The target was molybdenum cofactor guanylyltransferase from Helicobacter pylori.

Target sequence: MKNPIIDNIPCVLLAGGKSSRFITNNIQTNKALMPLKSYSSLLEYQYTRLLKLFKKVIISTKKSYELNAPYLLEKESDLFSPLFGIHNAFLTLQTPYIFFIPIDTPLVSFESIKALCGIKNFSVTYAKSPTKEHYLISLWHQNTLNALIYALKTQNYRLSDLVKNTSSVAINFDKEEEFLNLNTLKDYELAVQILKKRANG

Starting minibinder sequence: SVENMSLSEIIEKAEELVKEGKKRKAAGDPKRKDFLKREYKKYEGNEQVSLILLMLILEDDSVDLFMKFLKSKQ

Predicted complex (target, then binder):
């Protein structure tokens, strides 16, 4: 790992939600295991690249993977909310700040991540692209713990509600393509094109 | 039809395209990209085959890994 890196904020890679699956031609598949950019899996790609930026990267997930990495295992549940992973991360890591990023946003740049991690003194500092808010690409302060507990207790899993009711801020980014979610094979196809263009330029 | 190919049909066609694309690349075939782009348009209704074709056009090293991934779903 090279200096300077982010050494005082762990990164938690969110791989445990419903968005870890997609269906193509009636074949259900785990997005985490789809190859990308010469890596055998999206999980390996994201983990490996994030280690170039963060001293500590931990994978939040409900199932075991073969990749040799630190894991935060969630209980198996039919309930798919990222709030469970976020809550578990704060209970386990006991650190003032955690940066969260979903596995299915592999195009988020290091420059954008550094910008988010540099704006502290808010409960949640989250990314906003030209079209929408990306609440899960975000720096969270541990002072959100009571709001997390309340949201889970009342079964209100809407991130927008939690964010609106905390001292939180959006950081505007100009490049929509950084925030592409890989939900379909067409999204994956577009990601392949974008990554190839970046490699050539 | 292209949109209704079974998984085994997708894998068979994808293997054929990967083999042909690599053969043409190794031979330095000046028509390789034109061939692949024509096939890409033909198969744009099939997400898996069109993705393989795009990877071949872009010379993306992931193409063999994606073939292995598809075969694991049989």
């Amino acid at each position: 790992m090279k200096n300077p890196i982010i050494d005082n904020i762990p990164c938690v890679l969110l791989a445990g939600g419903k968005s870890s699956r997609f269906i193509t031609n009636n074949i259900q598949t785990n997005k985490a295991l789809m190859p990308l950019k010469s890596y055998s899996s999206l999980l390996e790609y994201q983990y490996t690249r994030l280690l170039k930026l963060f001293k500590k990267v931990i994978i939040s997930t409900k199932k075991s993977y073969e990749l040799n990495a630190p894991y935060l295992l969630e209980k198996e549940s039919d309930l798919f909310s990222p709030l469970f992973g976020i809550h578990n991360a704060f209970l386990t890591l006991q650190t003032p700040y955690i940066f969260f990023i979903p596995i299915d946003t592999p195009l988020v740049s290091f420059e954008s991540i550094k910008a988010l991690c540099g704006i502290k003194n808010f409960s949640v500092t989250y990314a906003k692209s030209p079209t929408k808010e990306h609440y899960l690409i975000s720096l969270w302060h541990q002072n959100t713990l009571n709001a997390l507990i309340y949201a889970l207790k009342t079964q209100n899993y809407r991130l927008s509600d939690l964010v609106k009711n905390t001292s939180s801020v959006a950081i505007n980014f100009d490049k929509e393509e950084e925030f592409l979610n890989l939900n379909t094979l067409k999204d994956y196809e577009l990601a392949v094109q974008i990554l190839k263009k970046r490699a050539n330029g | 039809s292209v949109e209704n190919m079974s998984l085994s049909e997708i894998i068979e066609k994808a293997e054929e395209l990967v083999k042909e694309g690599k053969k043409r690349k190794a031979a330095g075939d000046p028509k390789r990209k034109d061939f692949l782009k024509r096939e890409y348009k033909k198969y744009e209704g099939n997400e898996q085959v069109s993705l393989i074709l795009l990877m071949l056009i872009l010379e993306d090293d992931s193409v063999d890994l994606f073939m292995k991934f598809l075969k694991s779903k049989q």

Every structure described here, and every gain, loss or tie in binding, was computed rather than measured.

## Variant 1

In the models, E44→D with E47→T appeared to compromise binding severely. Binder E47, in helix 3, had hydrogen-bonded to target T24 and rested against L185, while loop residue E44 only grazed target K186. The variant could not be placed reliably on the target, leaving no new contacts to explain the loss. The starting design remained the incumbent.

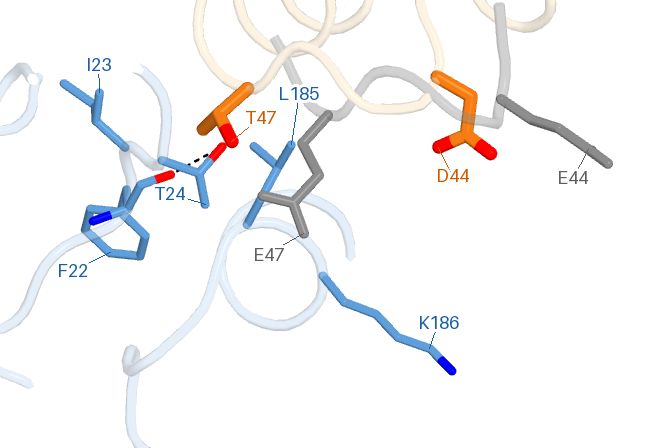
E47→T and E44→D beside target T24, L185 and K186, with old side chains in gray, new ones in orange and target residues in blue. The close-ups each come from a single predicted structure, whose polar contacts are dashed; the text goes by what most predictions agree on, which may be fewer bonds.

## Variant 2

In terms of predicted binding, L7→M with F69→N made the binder far inferior to the incumbent. Binder L7, in helix 1, had touched target I27, and F69, in helix 4, had covered target T29, L33, M34 and P35. No dependable pose emerged. A small polar amide was probably a poor replacement for a ring on that largely hydrophobic patch, although neither substitution was tested alone.

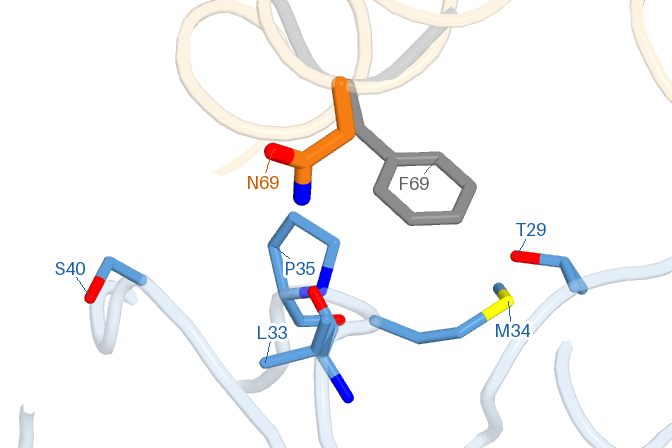
F69→N overlaid on the earlier design's pose, with target T29, L33, M34 and P35.

## Variant 3

Relative to the incumbent, N46→S with L54→K was predicted to bind better. In helix 3, binder L54 had lain against target E189 and Q193, and lysine kept only E189. Loop position 46 gave up a faint contact with target N25. Elsewhere, binder L58 and D60 reached target V192, while binder L51 left target Y188. Lysine may have suited its acidic neighbour better than leucine did, but the gain belonged to the pair, and both were carried forward.

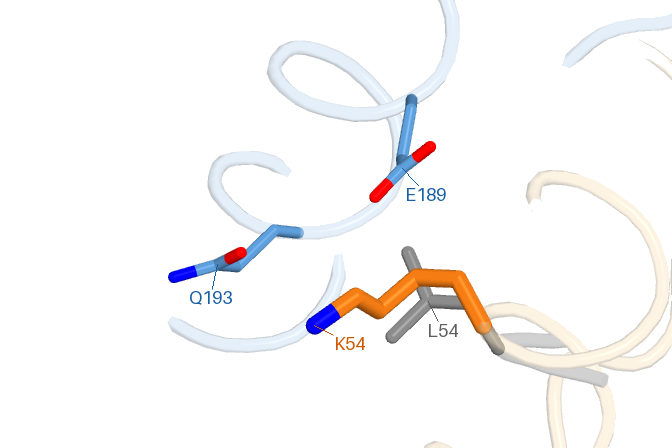
L54→K beside target E189 and Q193.

## Variant 4

Honestly, the mutant with L51→R and F66→W looked like a large step backward in the prediction. Binder L51, in helix 3, had contacted target E189, and F66, in helix 4, had sat against target M34 and L185. The variant had no trustworthy placement. Both new side chains were larger and may have crowded the interface, whatever attraction arginine offered to E189.

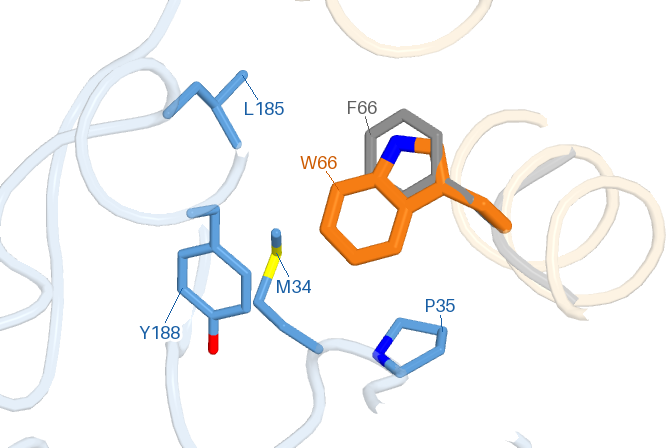
F66→W superimposed on the earlier design's pose, with target M34, P35, L185 and Y188.

## Variant 5

As computed, L7→P with Q48→W appeared to boost binding greatly. Binder Q48, in helix 3, had hydrogen-bonded to target T24 and N25 and touched L185. Tryptophan kept the bond to the T24 backbone and spread across target T24, N25, I27, T29, M34 and L185. Its indole plausibly buried more surface while still donating a hydrogen bond.

Binder P7 retained leucine's contact with target I27 and added N26. Binder I10 also reached I27, and binder E47 gained hydrogen bonds to target T24 and N25, although some contacts with target V192 and K196 lapsed. Both substitutions entered the incumbent.

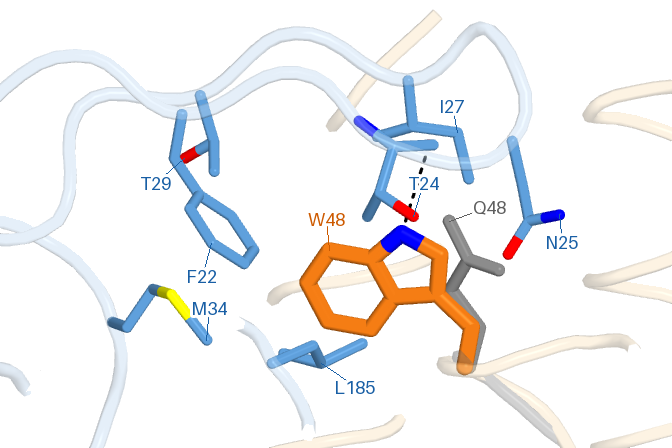
Q48→W among target T24, N25, I27, T29, M34 and L185.

## Variant 6

For binding the target, S46→H with E47→M was expected to leave the binder inferior to the incumbent. Histidine settled against target N25, which serine had only brushed. Methionine kept the backbone hydrogen bond to N25 and touched target L185 and K186, but lost glutamate's bond to T24. Binder S50 also lost its hydrogen bond to K186, and packing by binder L51 and F66 thinned. The added contacts apparently did not repay these losses.

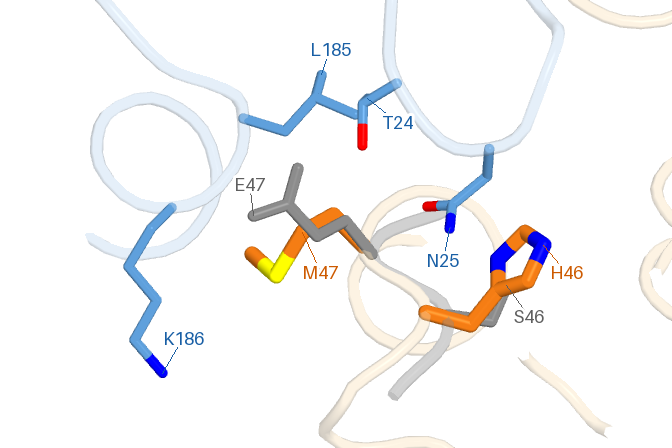
E47→M and S46→H with target T24, N25, L185 and K186.

## Variant 7

Compared with the incumbent, P7→T with S46→H probably bound about the same, according to the models. Threonine held target I27 but not N26, histidine only skimmed target N25, and binder S50 again lost its bond to target K186. Because H46 was tolerated here, M47 became the likelier cause of the previous decline. The incumbent stayed.

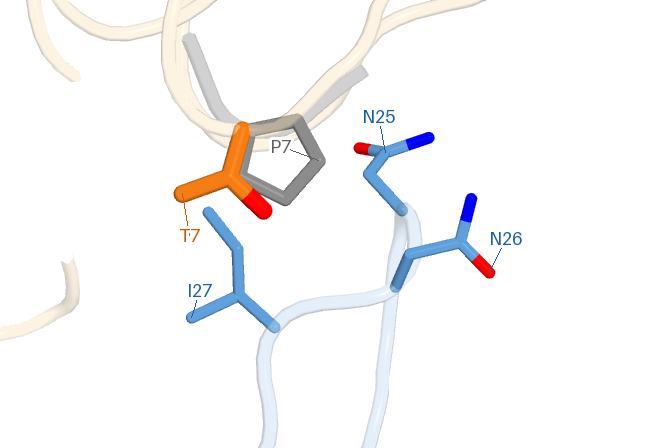
P7→T next to target N25, N26 and I27.

## Variant 8

Frankly, the I10→N and S62→Q mutant looked like a major setback for predicted binding. Binder I10, in helix 1, had leaned on target N25 and I27, whereas S62, in helix 4, scarcely reached target K37 and S38. No convincing complex was obtained. Asparagine may have removed useful hydrophobic packing, or glutamine may have fitted poorly, and the variant could not distinguish the two.

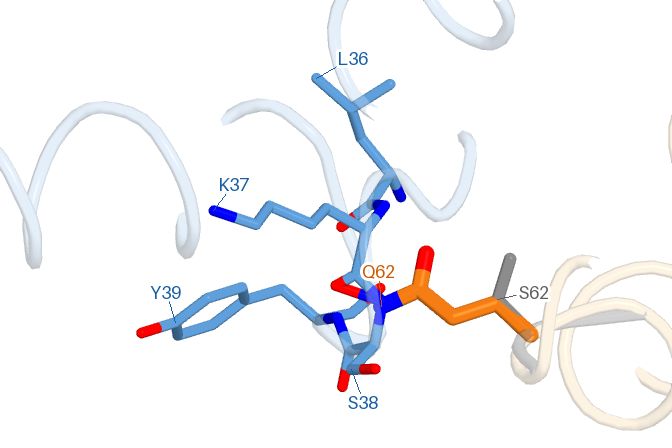
S62→Q laid over the earlier design's pose, with target L36, K37, S38 and Y39.

## Variant 9

By the calculation, S46→R with W48→N appeared to weaken binding sharply. Arginine formed a hydrogen bond to target N25, but asparagine made only glancing contact with target T24, N25, I27 and L185. Tryptophan's bond to the T24 backbone and its reach to target T29 and M34 were gone. Emptying that broad site seemed the likeliest explanation, and neither substitution was kept.

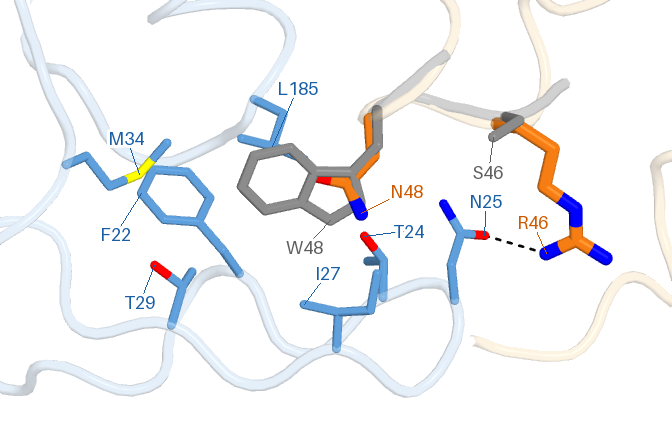
W48→N and S46→R among target T24, N25, I27, T29, M34 and L185.

## Variant 10

In terms of modelled binding, S46→V with D60→S left the binder on par with the incumbent. Both were loop positions at the fringe of the interface. Valine grazed target N25 as serine had, and binder S60 kept aspartate's faint contact with target V192 but not K196. These side chains presumably contributed little, and the incumbent was unchanged.

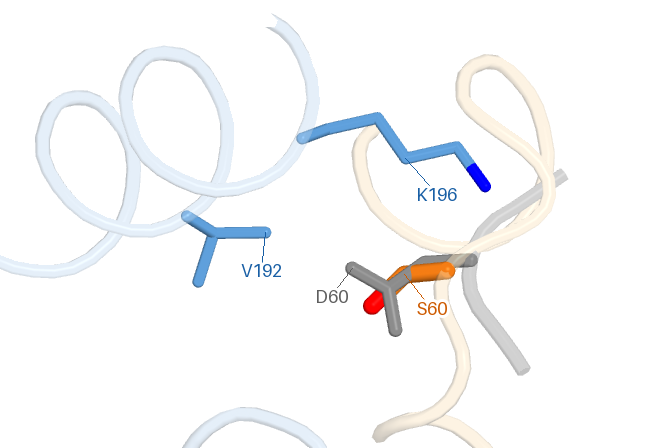
D60→S near target V192 and K196.

## Variant 11

Against the incumbent, K54→R with K73→L was predicted to bind far worse. Arginine stayed on target E189 and added a hydrogen bond to Q193, while leucine, in helix 4, kept target I27 and added T29. These local gains did not explain the result. The cost may have lain elsewhere, since binder Y40 lost its hydrogen bond and packing with target E189, and binder S50 lost its bond to target K186.

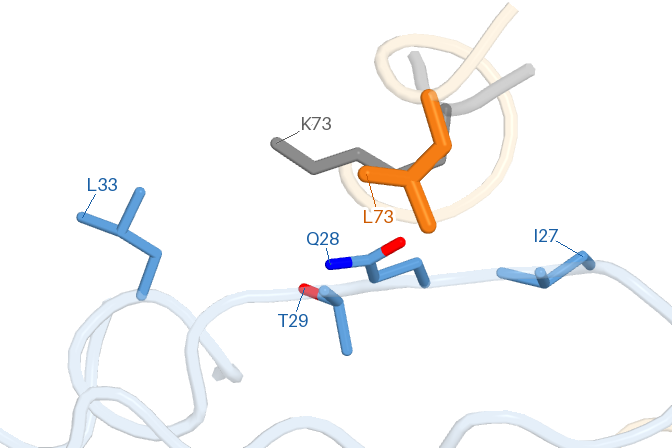
K73→L beside target I27, Q28, T29 and L33.

## Variant 12

On balance, the S46→N and E47→G mutant looked like an improvement in predicted binding. Asparagine, the starting residue at 46, packed against target N25 more fully than serine had. Glycine gave up glutamate's contacts with target T24 and L185 but kept the backbone hydrogen bond to N25.

Binder E3 and M5 gained backbone hydrogen bonds to target N25 and N26, respectively, and binder Y40 replaced S50 in bonding to target K186. Removing the side chain at 47 may have let this region settle closer, despite some lost packing at binder L51 and F66. Both substitutions were carried forward, their separate effects unresolved.

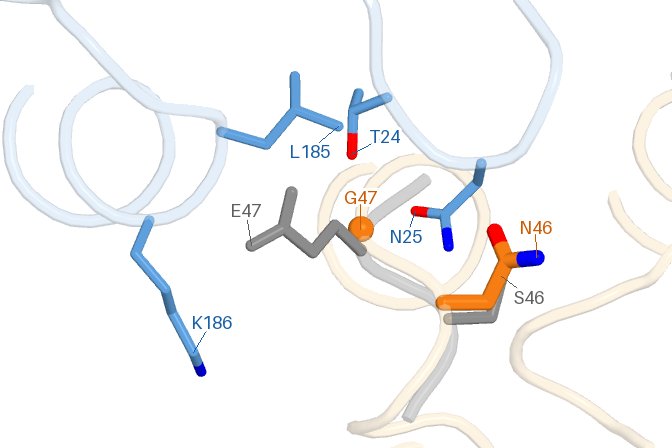
E47→G and S46→N with target T24, N25, L185 and K186.

## Variant 13

Per the prediction, K54→R with L65→A appeared to compromise binding. Arginine formed a salt bridge with target E189 and reached Q193. In helix 4, binder L65 had rested on target S38 and Y39, whereas alanine touched only P35. Binder G45 also lost a backbone hydrogen bond to target N25. Reduced packing may have mattered, but R54 had now featured in two poorer variants and could not be cleared. Neither substitution was retained.

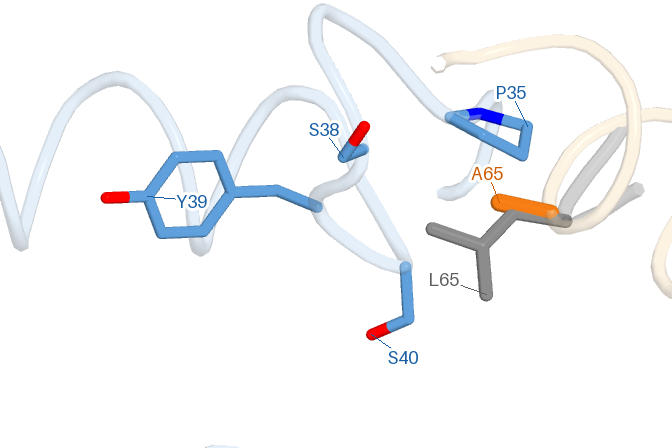
L65→A beside target P35, S38, Y39 and S40.

## Variant 14

For computed binding, W48→K with L51→V put the binder far below the incumbent. Binder W48 had spanned the target surface from T24 across to M34 and L185, and L51 had contacted target Y188 and E189. The variant's position on the target was uncertain. A flexible, charged lysine was probably no substitute for a flat ring, and the shorter valine may have weakened helix 3 packing further.

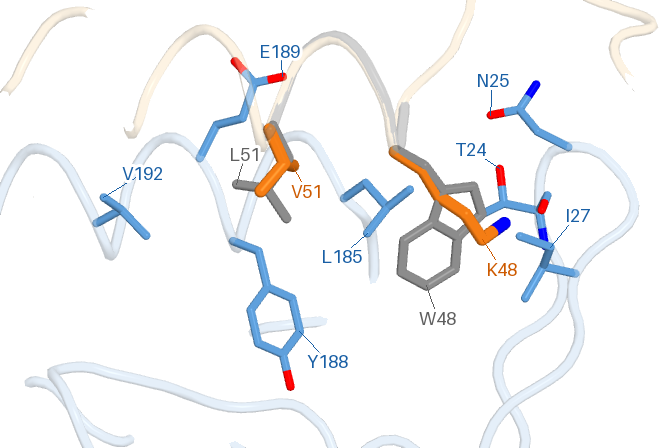
W48→K and L51→V overlaid on the earlier design's pose, with target T24, I27, L185, Y188 and E189.

## Variant 15

Relative to the incumbent, W48→K with S62→L was expected to bind much worse. Again no reliable pose was found. Binder S62 had made only marginal contact with target K37 and S38, in contrast to the extensive packing of W48. A second large drop with K48, alongside a different partner, pointed toward the lost tryptophan without excluding harm from leucine.

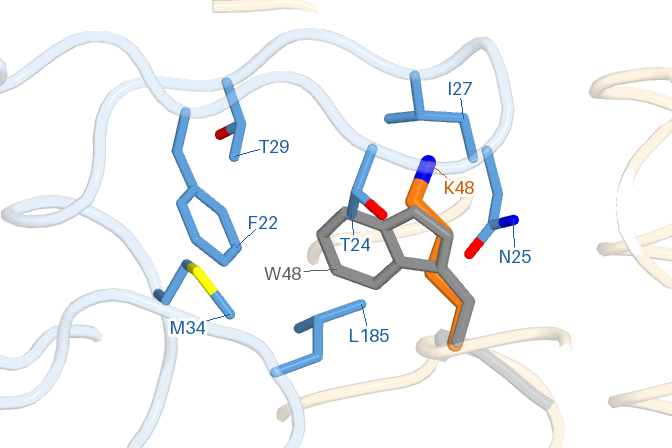
W48→K superimposed on the earlier design's pose, with target T24, N25, I27, M34 and L185.

## Variant 16

Plainly, the W48→V and L65→H mutant looked like a long step backward in the models. Valine, although hydrophobic, retained only a trace of contact with target L185, and binder E3, G45 and N46 lost their interactions with target N25. Histidine added target P35 and S40 to leucine's contacts without rescuing the variant. Hydrophobicity alone therefore seemed insufficient at position 48.

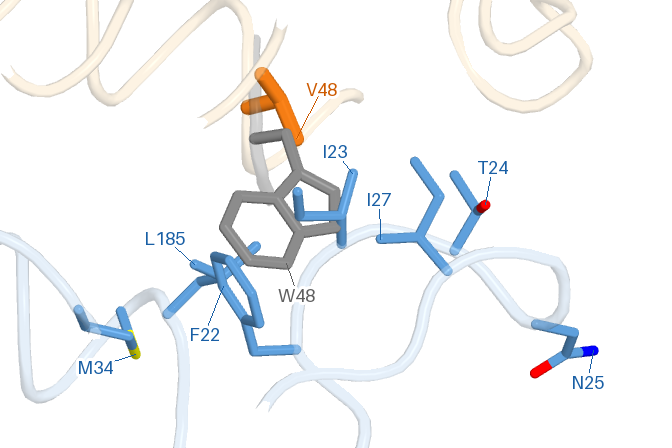
W48→V among target T24, N25, I27, M34 and L185.

## Variant 17

As modelled, G47→L with F69→L appeared to impair binding heavily. Binder G47 had made a backbone hydrogen bond to target N25, and F69 had covered target T29, L33, M34 and P35. No credible placement remained. Leucine may have been too bulky at 47, too small to replace the ring at 69, or both. The incumbent stood.

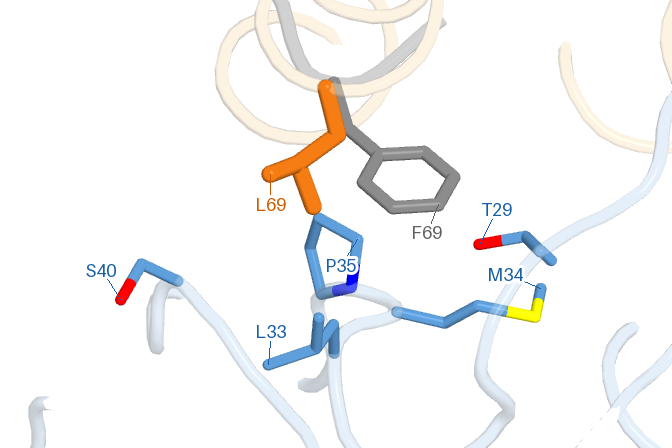
F69→L laid over the earlier design's pose, with target T29, L33, M34 and P35.

## The resulting design

The best design overall was variant 12, which differed from the start by L7→P, E47→G, Q48→W and L54→K. It was predicted to bind far better than the starting design, with a confidently modelled interface.

Final sequence: SVENMSPSEIIEKAEELVKEGKKRKAAGDPKRKDFLKREYKKYEGNGWVSLILKMLILEDDSVDLFMKFLKSKQ

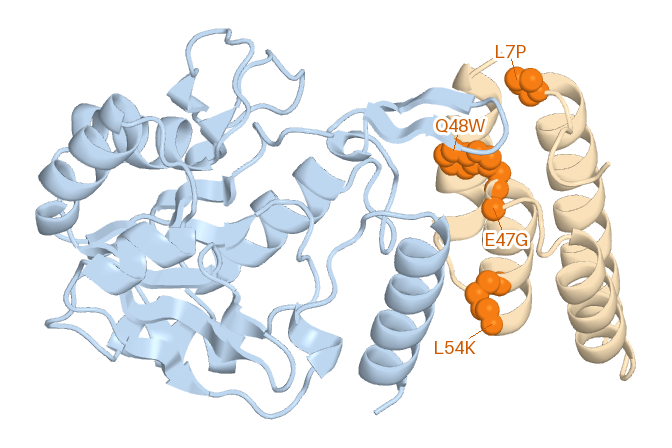
The whole final complex, with the target in pale blue, the binder in pale orange and side chains that differ from the start as orange spheres.

## What the predictions favored

The clearest preference was for tryptophan at binder position 48, hydrogen-bonding to the target T24 backbone and bridging I27, M34 and L185. Every variant with asparagine, lysine or valine there fared far worse. Around it, the predictions favored binder N46 with G47 against target N25, and nonpolar P7 and I10 against target I27. Variants with threonine, methionine or leucine at 47 all declined, whereas positions 7, 46 and 60 tolerated some change.

The models also favored keeping aromatic F66 and F69 over target M34 and P35, and leucine at binder positions 51 and 65. Target E189 was best served by binder K54 alongside hydrogen bonds from Y40 and S50. Because substitutions came in pairs, these individual preferences remained inferences. Together, they argued against shrinking the aromatic anchors, placing arginine at 51 or 54, and gaining a local contact at the expense of the surrounding hydrogen bonds.